Nanobody edits against a NIPSNAP family protein

The starting design is a nanobody (VHH) that sits against a helix, a loop and a neighbouring strand of its target, a NIPSNAP family containing protein from Actinomycetota. All structures and binding effects here are computed, and none has been checked by experiment.

Target sequence: MIWQLRTYTIKPGEMDGFLDLWRNWVVPARERLGFEIRGGWFDEQDGTFIWLVGHAAPDGWEAIERHYYEEGGRENFPRDPKDFLAQIETRLLSEA

Starting design: QVQLQESGGGLVQPGGSLRLSCAASGRISGIYDASWFRQAPGKEREFVATAKFIKNKTFYADSVQGRFTVSRDNAKNTVYLQMNSLKPEDTAVYYCAILDYYSPRNEYDYWGQGTQVTVSS

The predicted pose of the binder on its target:
């Protein structure tokens, strides 16, 4: 099981719209492809959003992540998730 | 971190075809959006073509519409520009630029060094 910690800086005024997109479009699309979501947290004061997404990743993280971007149905989302983000940081993690 | 290498340029006669490639290497997560630009001697760099991730939309400069086709292959981290019916006016150095999966929107993060295309009889 490979996990990716994602830390986003959300653009000012965009947090509520982002949370709606994440809950209703991002999470279901990830889960349909066998990803596991282990929480989502935000801090309104500085616009930070943090979440963990995991997958068995039988061919490695790069392959399953590409599959999500290309086959996960992002073209059908009401807005591009990138439009909410000022900054993105990611870190691949192993479970303890 | 990410390096872009253009290839496939060269000398071709008017009416001929070339296929440019732009291979991304290094710490790339994947190609989200990709564009081609060109610069002729003494001129400013101009937009040629773009491939958007969302809805797989493509856009072209009027001067190349119907003659050029942009595409990408994310399994190879490569962007292509198929150039048909080439004209002397297409002579330029061609540059690719990409937006990575994890890059913020509105800025291309990575640019290639360019490949020369010369259309001459």

Numbering is sequential along each chain and follows no antibody scheme. In the binder's CDR1, Tyr32 rests against target Tyr69, Asp80 and Lys82 and hydrogen bonds to Arg74 and Asp80. In CDR2, Phe53 meets target Tyr69 and Arg74, and Ile54 meets target Asp80. CDR3 makes backbone hydrogen bonds to target Lys82, and its Arg105 pairs with target Asp80 and Asp83. Each design is built from, and compared with, the parent sequence, meaning the best one so far.

Design 1. Y101Q, in CDR3, greatly reduces predicted binding. In the parent, Tyr101 lies against Arg66 and Tyr69 on the target helix, whereas the glutamine version cannot be placed reliably. Glutamine probably lacks the broad, flat surface that this patch favors.

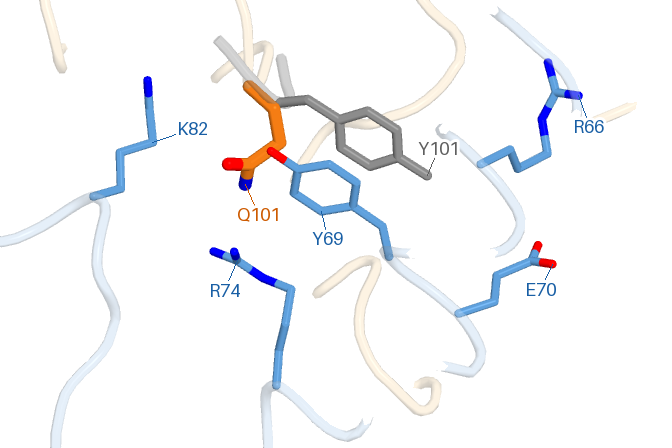
Y101Q near target Arg66, Tyr69 and Lys82, with the old side chain gray, the new one orange and target residues blue. Here and below, any dashes link polar atoms that lie close in one sampled model; the text counts only contacts that most of the models share.

Design 2. With Y102W, at the next CDR3 position, predicted binding is sharply reduced. Tyr102 hydrogen bonds to target Gln4 and Glu65 and touches Thr90. Tryptophan yields no dependable binding arrangement, perhaps because its larger ring fits poorly here.

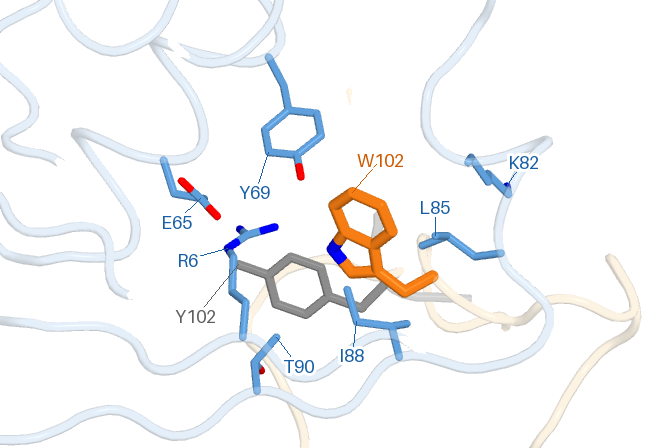
Y102W beside target Glu65, Tyr69 and Thr90.

Design 3. I54V, Y102D, P104M and R105S together improve predicted binding. Val54 keeps the contact with target Asp80, and Met104 reaches target Ile88 where proline met Ala86. Asp102 gives up the tyrosine's hydrogen bonds and sits near the like charge of target Glu65, while Ser105 loses the arginine's salt bridges. The binder also shifts, pairing its Arg27 with target Glu62 and bringing its Ser29 backbone to target Arg66. The new seating may outweigh the losses, though no single edit can be credited. All four enter the parent sequence.

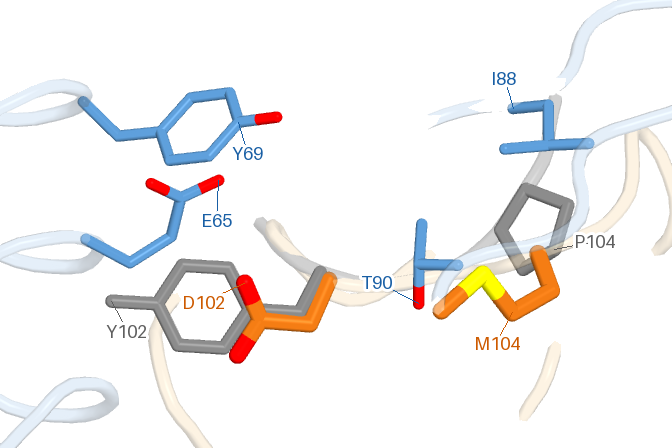
Y102D and P104M near target Glu65, Tyr69, Ile88 and Thr90, with the old binder laid onto the new pose.

Design 4. Combining R27N, I28S, F53S and N106G reduces predicted binding severely, leaving no well-defined complex. The edits span all three CDRs. In the parent, Arg27 pairs with target Glu62, Ile28 grazes target Arg66, Phe53 covers target Arg74 and Glu75, and Asn106 bonds to the backbone of target Leu85. Shortening them all probably removes too much contact.

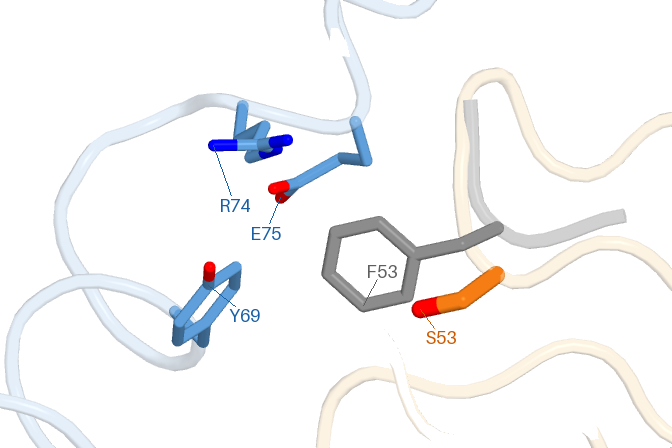
F53S near target Tyr69, Arg74 and Glu75, with the variant laid onto the parent's pose.

Design 5. K55H and D102M leave predicted binding essentially unchanged. In CDR2, Lys55 has a backbone bond to target Glu75 and touches Pro78, while His55 instead hydrogen bonds to target Arg74 and Asp80. Met102 removes the like-charge pairing and lies against target Trp61, Glu62 and Glu65. However, the binder shifts and its Phe53 leaves target Arg74 and Glu75, so gains and losses may cancel. Neither edit is kept.

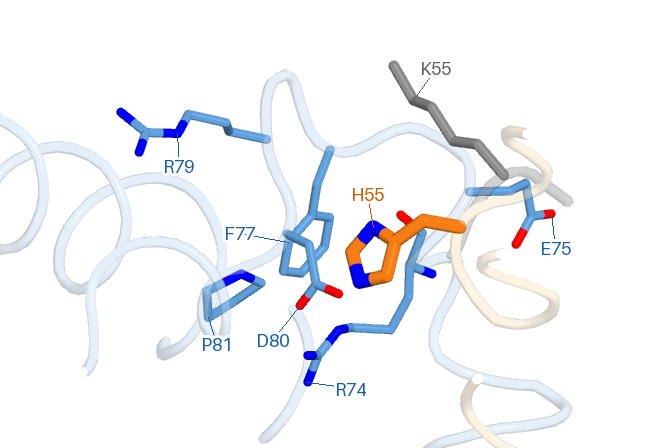
K55H among target Arg74, Phe77 and Asp80, with the old binder laid onto the new pose.

Design 6. After S29I and D33N in CDR1, predicted binding is greatly reduced, and the binder's position becomes uncertain. In the parent, Ser29 bonds through its backbone to target Arg66, and Asp33 lies near target Asp80. Removing that like charge ought to help, so the contacts give no clear explanation. Either edit might disturb the loop's shape.

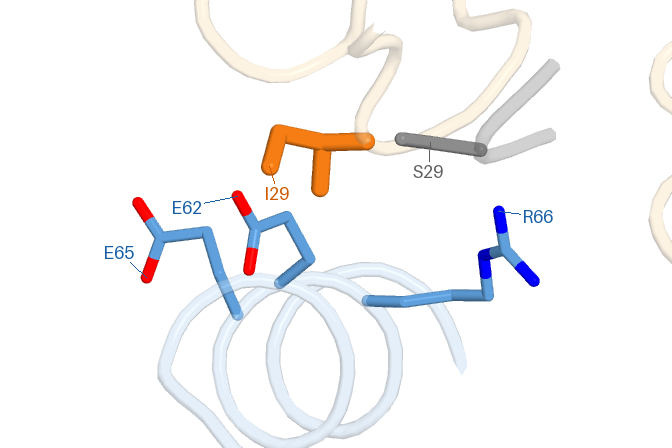
S29I beside target Glu62, Glu65 and Arg66.

Design 7. Y32W, V54Y, Y101Q and N106D strongly reduce predicted binding, with no trustworthy fit. Tryptophan lacks the hydroxyl of Tyr32, which bonds to target Arg74 and Asp80. Tyr54 adds bulk where valine meets target Asp80, and Asp106 lacks the amide that bonded to the target's Leu85 backbone. Y101Q was damaging alone in design 1 and could be enough to explain this result.

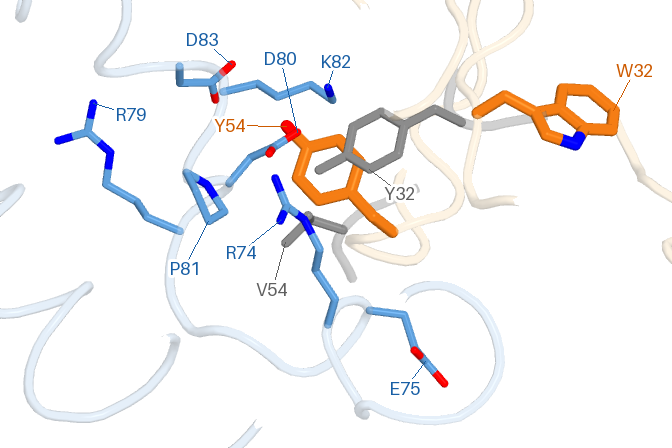
V54Y and Y32W near target Arg74, Asp80 and Lys82, with the variant laid onto the parent's pose.

Design 8. Y32W, V54I, Y101F and D102W leave predicted binding much reduced, and no convincing complex forms. The edits alter both tyrosines that lie against target Tyr69, as well as the valine at target Asp80. Tryptophan at binder position 102 is a suspect, given design 2, so the milder Y101F cannot be judged here.

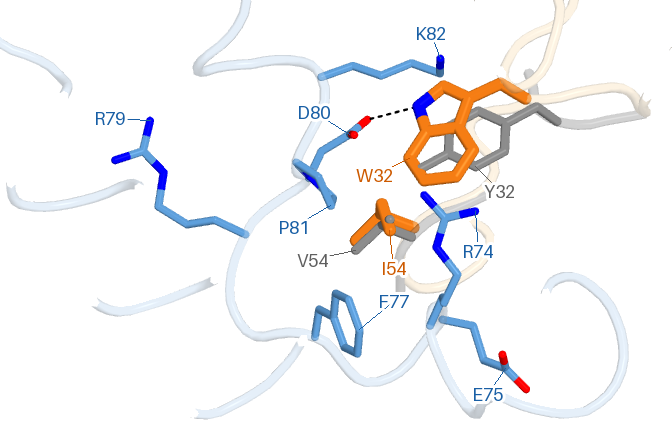
Y32W and V54I near target Arg74, Phe77 and Asp80.

Design 9. With S29Q and N106F, predicted binding is improved. Gln29 exchanges serine's bond to target Arg66 for one to the backbone of target Glu62. Phe106 replaces asparagine's hydrogen bond with broad packing across target Lys82 and Leu85 through Ile88, a partly nonpolar stretch that plausibly suits a ring. Binder Asp102 also gains a salt bridge to target Arg6 and a hydrogen bond to Tyr69, although binder Tyr32 and Tyr101 lose contact with target Lys82. Both edits are carried forward, their separate shares unknown.

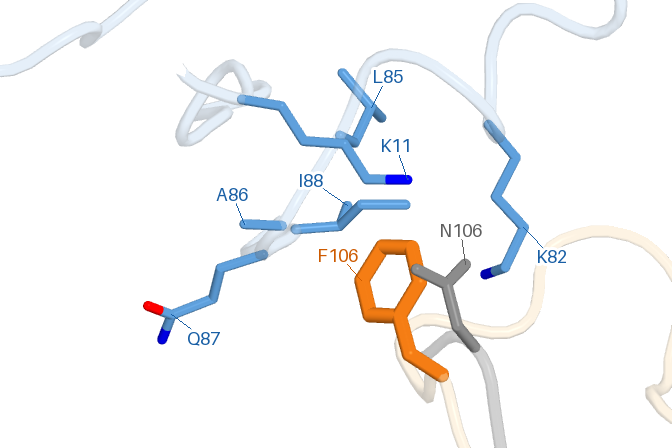
N106F beside target Lys82, Leu85, Ala86, Gln87 and Ile88.

Design 10. The CDR3 pair D100E and S105P reduces predicted binding. Asp100 has no lasting target contact, and Glu100 only brushes target Lys82. Ser105 makes a backbone hydrogen bond to that lysine, whereas Pro105 merely rests against it. Binder Gln29 also loses its hold on target Glu62. Either loss could contribute, and the parent sequence stays.

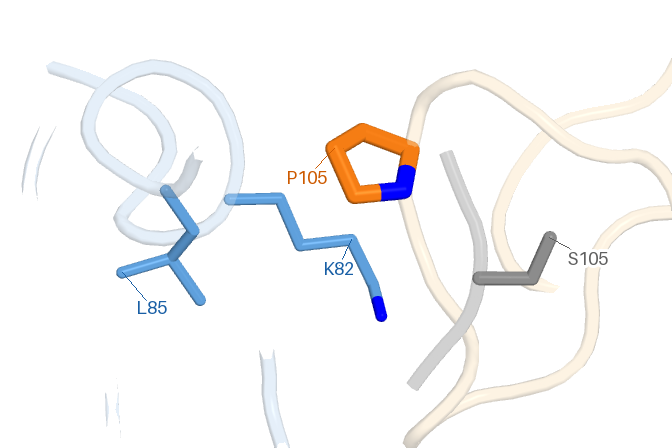
S105P near target Lys82 and Leu85, with the old binder laid onto the new pose.

Design 11. When K55G accompanies S105P, predicted binding is reduced. Gly55 keeps the backbone bond to target Glu75 but has no side chain to lay against Pro78. Pro105 touches target Lys82 and Leu85, again without serine's hydrogen bond, which points to the proline as a shared cause.

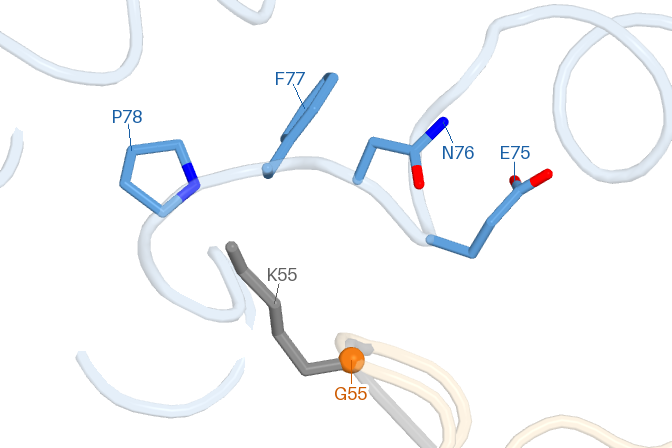
K55G beside target Glu75, Asn76, Phe77 and Pro78.

Design 12. S105P alone reduces predicted binding. The backbone bond to target Lys82 gives way to packing, binder Met104 leaves target Glu89 and Thr90, and binder Phe106 leaves target Lys82. Contacts regained by binder Tyr32 and Tyr101 do not compensate. Proline has no backbone NH and restricts loop shape, which likely explains this result and may account for the previous two.

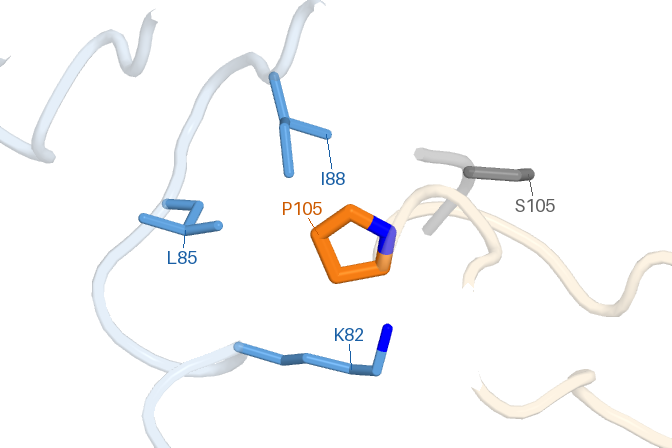
S105P near target Lys82, Leu85 and Ile88, with the old binder laid onto the new pose.

Design 13. D102S causes a large reduction in predicted binding, and the binder has no reliable placement. In this parent, Asp102 pairs with target Arg6 and hydrogen bonds to Tyr69. Serine is shorter and uncharged. The result suggests that these contacts, present since design 9, outweigh any repulsion from target Glu65.

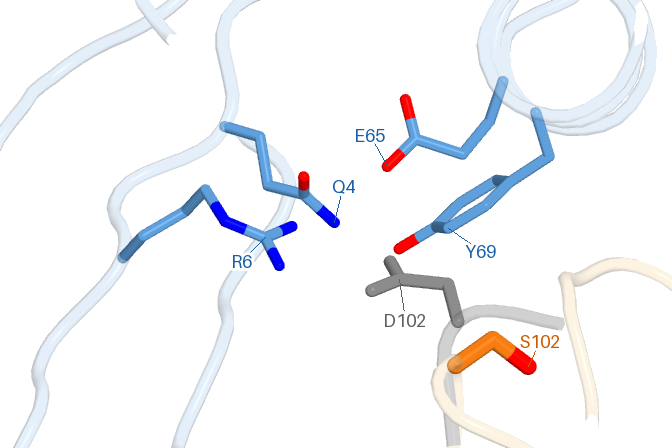
D102S near target Arg6, Glu65 and Tyr69, with the variant laid onto the parent's pose.

Design 14. D100E on its own improves predicted binding. Neither aspartate nor glutamate holds a steady contact with the target, and binder Met104 loses touch with target Thr90, so the contacts do not explain the gain. It does support proline as the cause of the reduction in design 10. Glu100 joins the parent sequence.

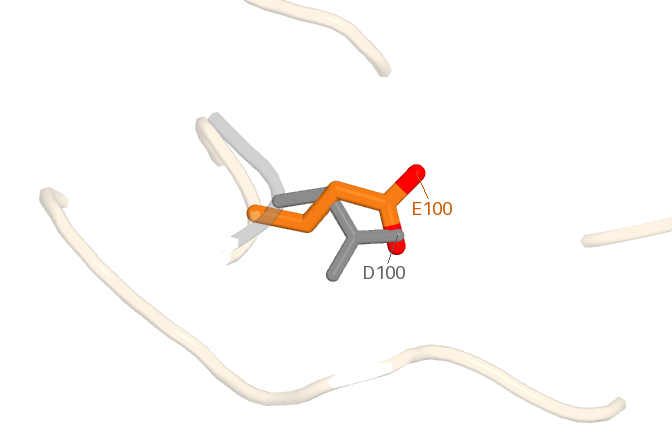
D100E, with no target residue near enough to be drawn.

Design 15. Q29S and D102Y restore two starting residues, and predicted binding is reduced. Ser29 bonds to target Arg66 in place of glutamine's bond to Glu62. Tyr102 lies against target Glu65 and Arg66 without aspartate's links to Arg6 and Tyr69, while binder Met104 slips from target Ile88 and Glu89 to Thr90. The lost salt bridge is a plausible cause, but the edits are not separated.

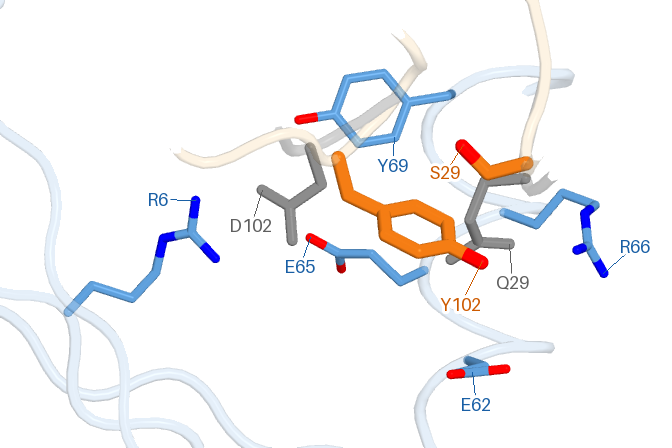
D102Y and Q29S near target Arg6, Glu62, Glu65 and Arg66.

Design 16. With F53L, Y101L, D102T and S103D, predicted binding is heavily reduced and no clear docking emerges. The leucines replace rings that cover target Arg74 and Glu75 (Phe53) and target Arg66, Tyr69 and Glu70 (Tyr101). Thr102 cannot form a salt bridge with target Arg6, and Asp103 adds charge where the binder backbone meets target Lys82. Designs 1 and 13 make positions 101 and 102 likely contributors.

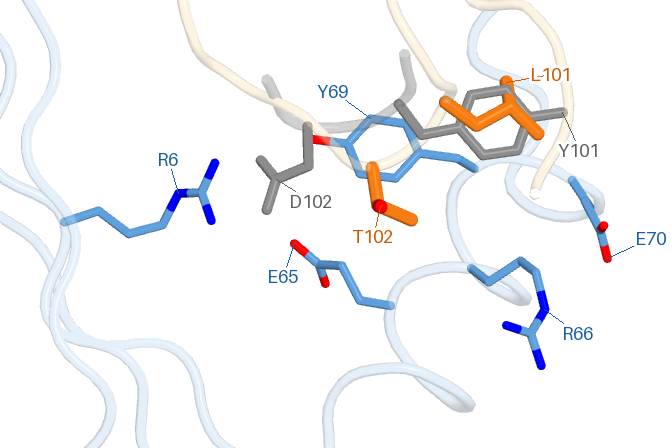
D102T and Y101L near target Arg6, Arg66, Tyr69 and Glu70.

Design 17. L99E, D102E, M104P and F106S, all in CDR3, greatly reduce predicted binding. Glu99 adds a salt bridge to target Lys82, which leucine only touched, and Glu102 keeps the one to target Arg6. However, Pro104 just skims the strand that methionine lay against, Ser106 holds none of phenylalanine's contacts, and binder Ser105 loses its bond to target Lys82. Extra charge pairing seems unable to replace the lost packing.

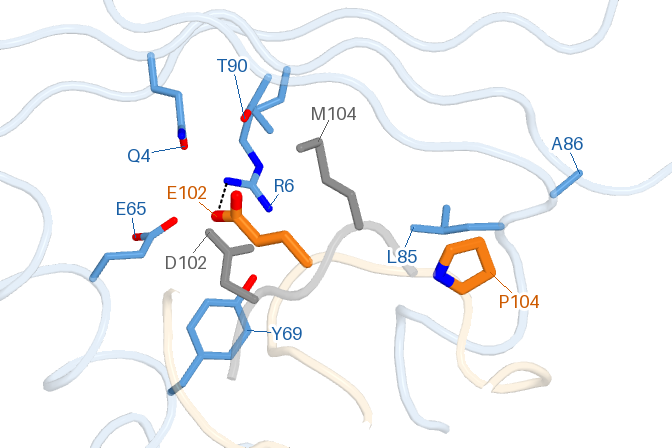
D102E and M104P near target Arg6, Glu65, Leu85 and Ala86.

Design 18. M104Y reduces predicted binding. Methionine lies along target Ile88 and Glu89, whereas tyrosine moves to target Thr90 and hydrogen bonds there. Binder Leu99 and Ser105 lose their contacts with target Lys82, and binder Val54 leaves target Arg79. The rigid ring may unsettle an arrangement that flexible methionine accommodates.

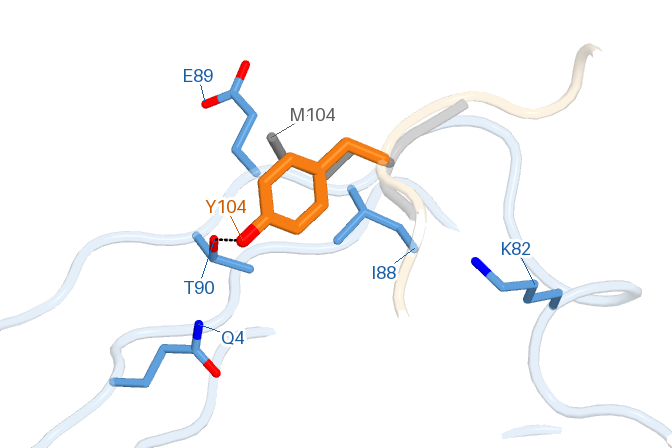
M104Y beside target Ile88, Glu89 and Thr90.

The best overall is design 14, which carries S29Q, I54V, D100E, Y102D, P104M, R105S and N106F. Its predicted binding is greatly improved over the start, and its interface is modeled with confidence.

Final design: QVQLQESGGGLVQPGGSLRLSCAASGRIQGIYDASWFRQAPGKEREFVATAKFVKNKTFYADSVQGRFTVSRDNAKNTVYLQMNSLKPEDTAVYYCAILEYDSMSFEYDYWGQGTQVTVSS

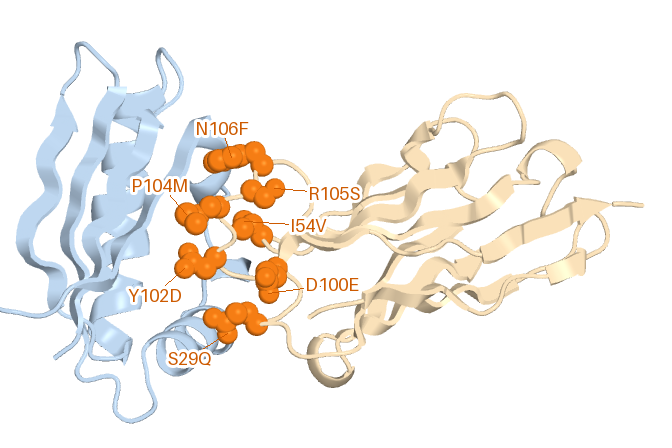
The whole final complex, with the target pale blue, the binder pale orange and side chains that differ from the start as orange spheres.

The predictions favor a binder that lays aromatic rings over the target from Arg66 to Asp80, using Tyr32, Phe53 and Tyr101, although only Tyr101 is tested alone. They favor aspartate at binder position 102, facing target Arg6 and Tyr69, and nonpolar packing along target Leu85 to Glu89, supplied by flexible Met104 and aromatic Phe106. Binder Ser103 and Ser105 hold target Lys82 through backbone hydrogen bonds. Binder Gln29, Val54 and Lys55 add further contacts, and Glu100 is preferred for no evident structural reason.

On the binder, the predictions argue against glutamine at 101, tryptophan or serine at 102, tyrosine at 104 and proline at 105. They also disfavor replacing several interface rings at once, or giving up packing on the target strand in exchange for more salt bridges.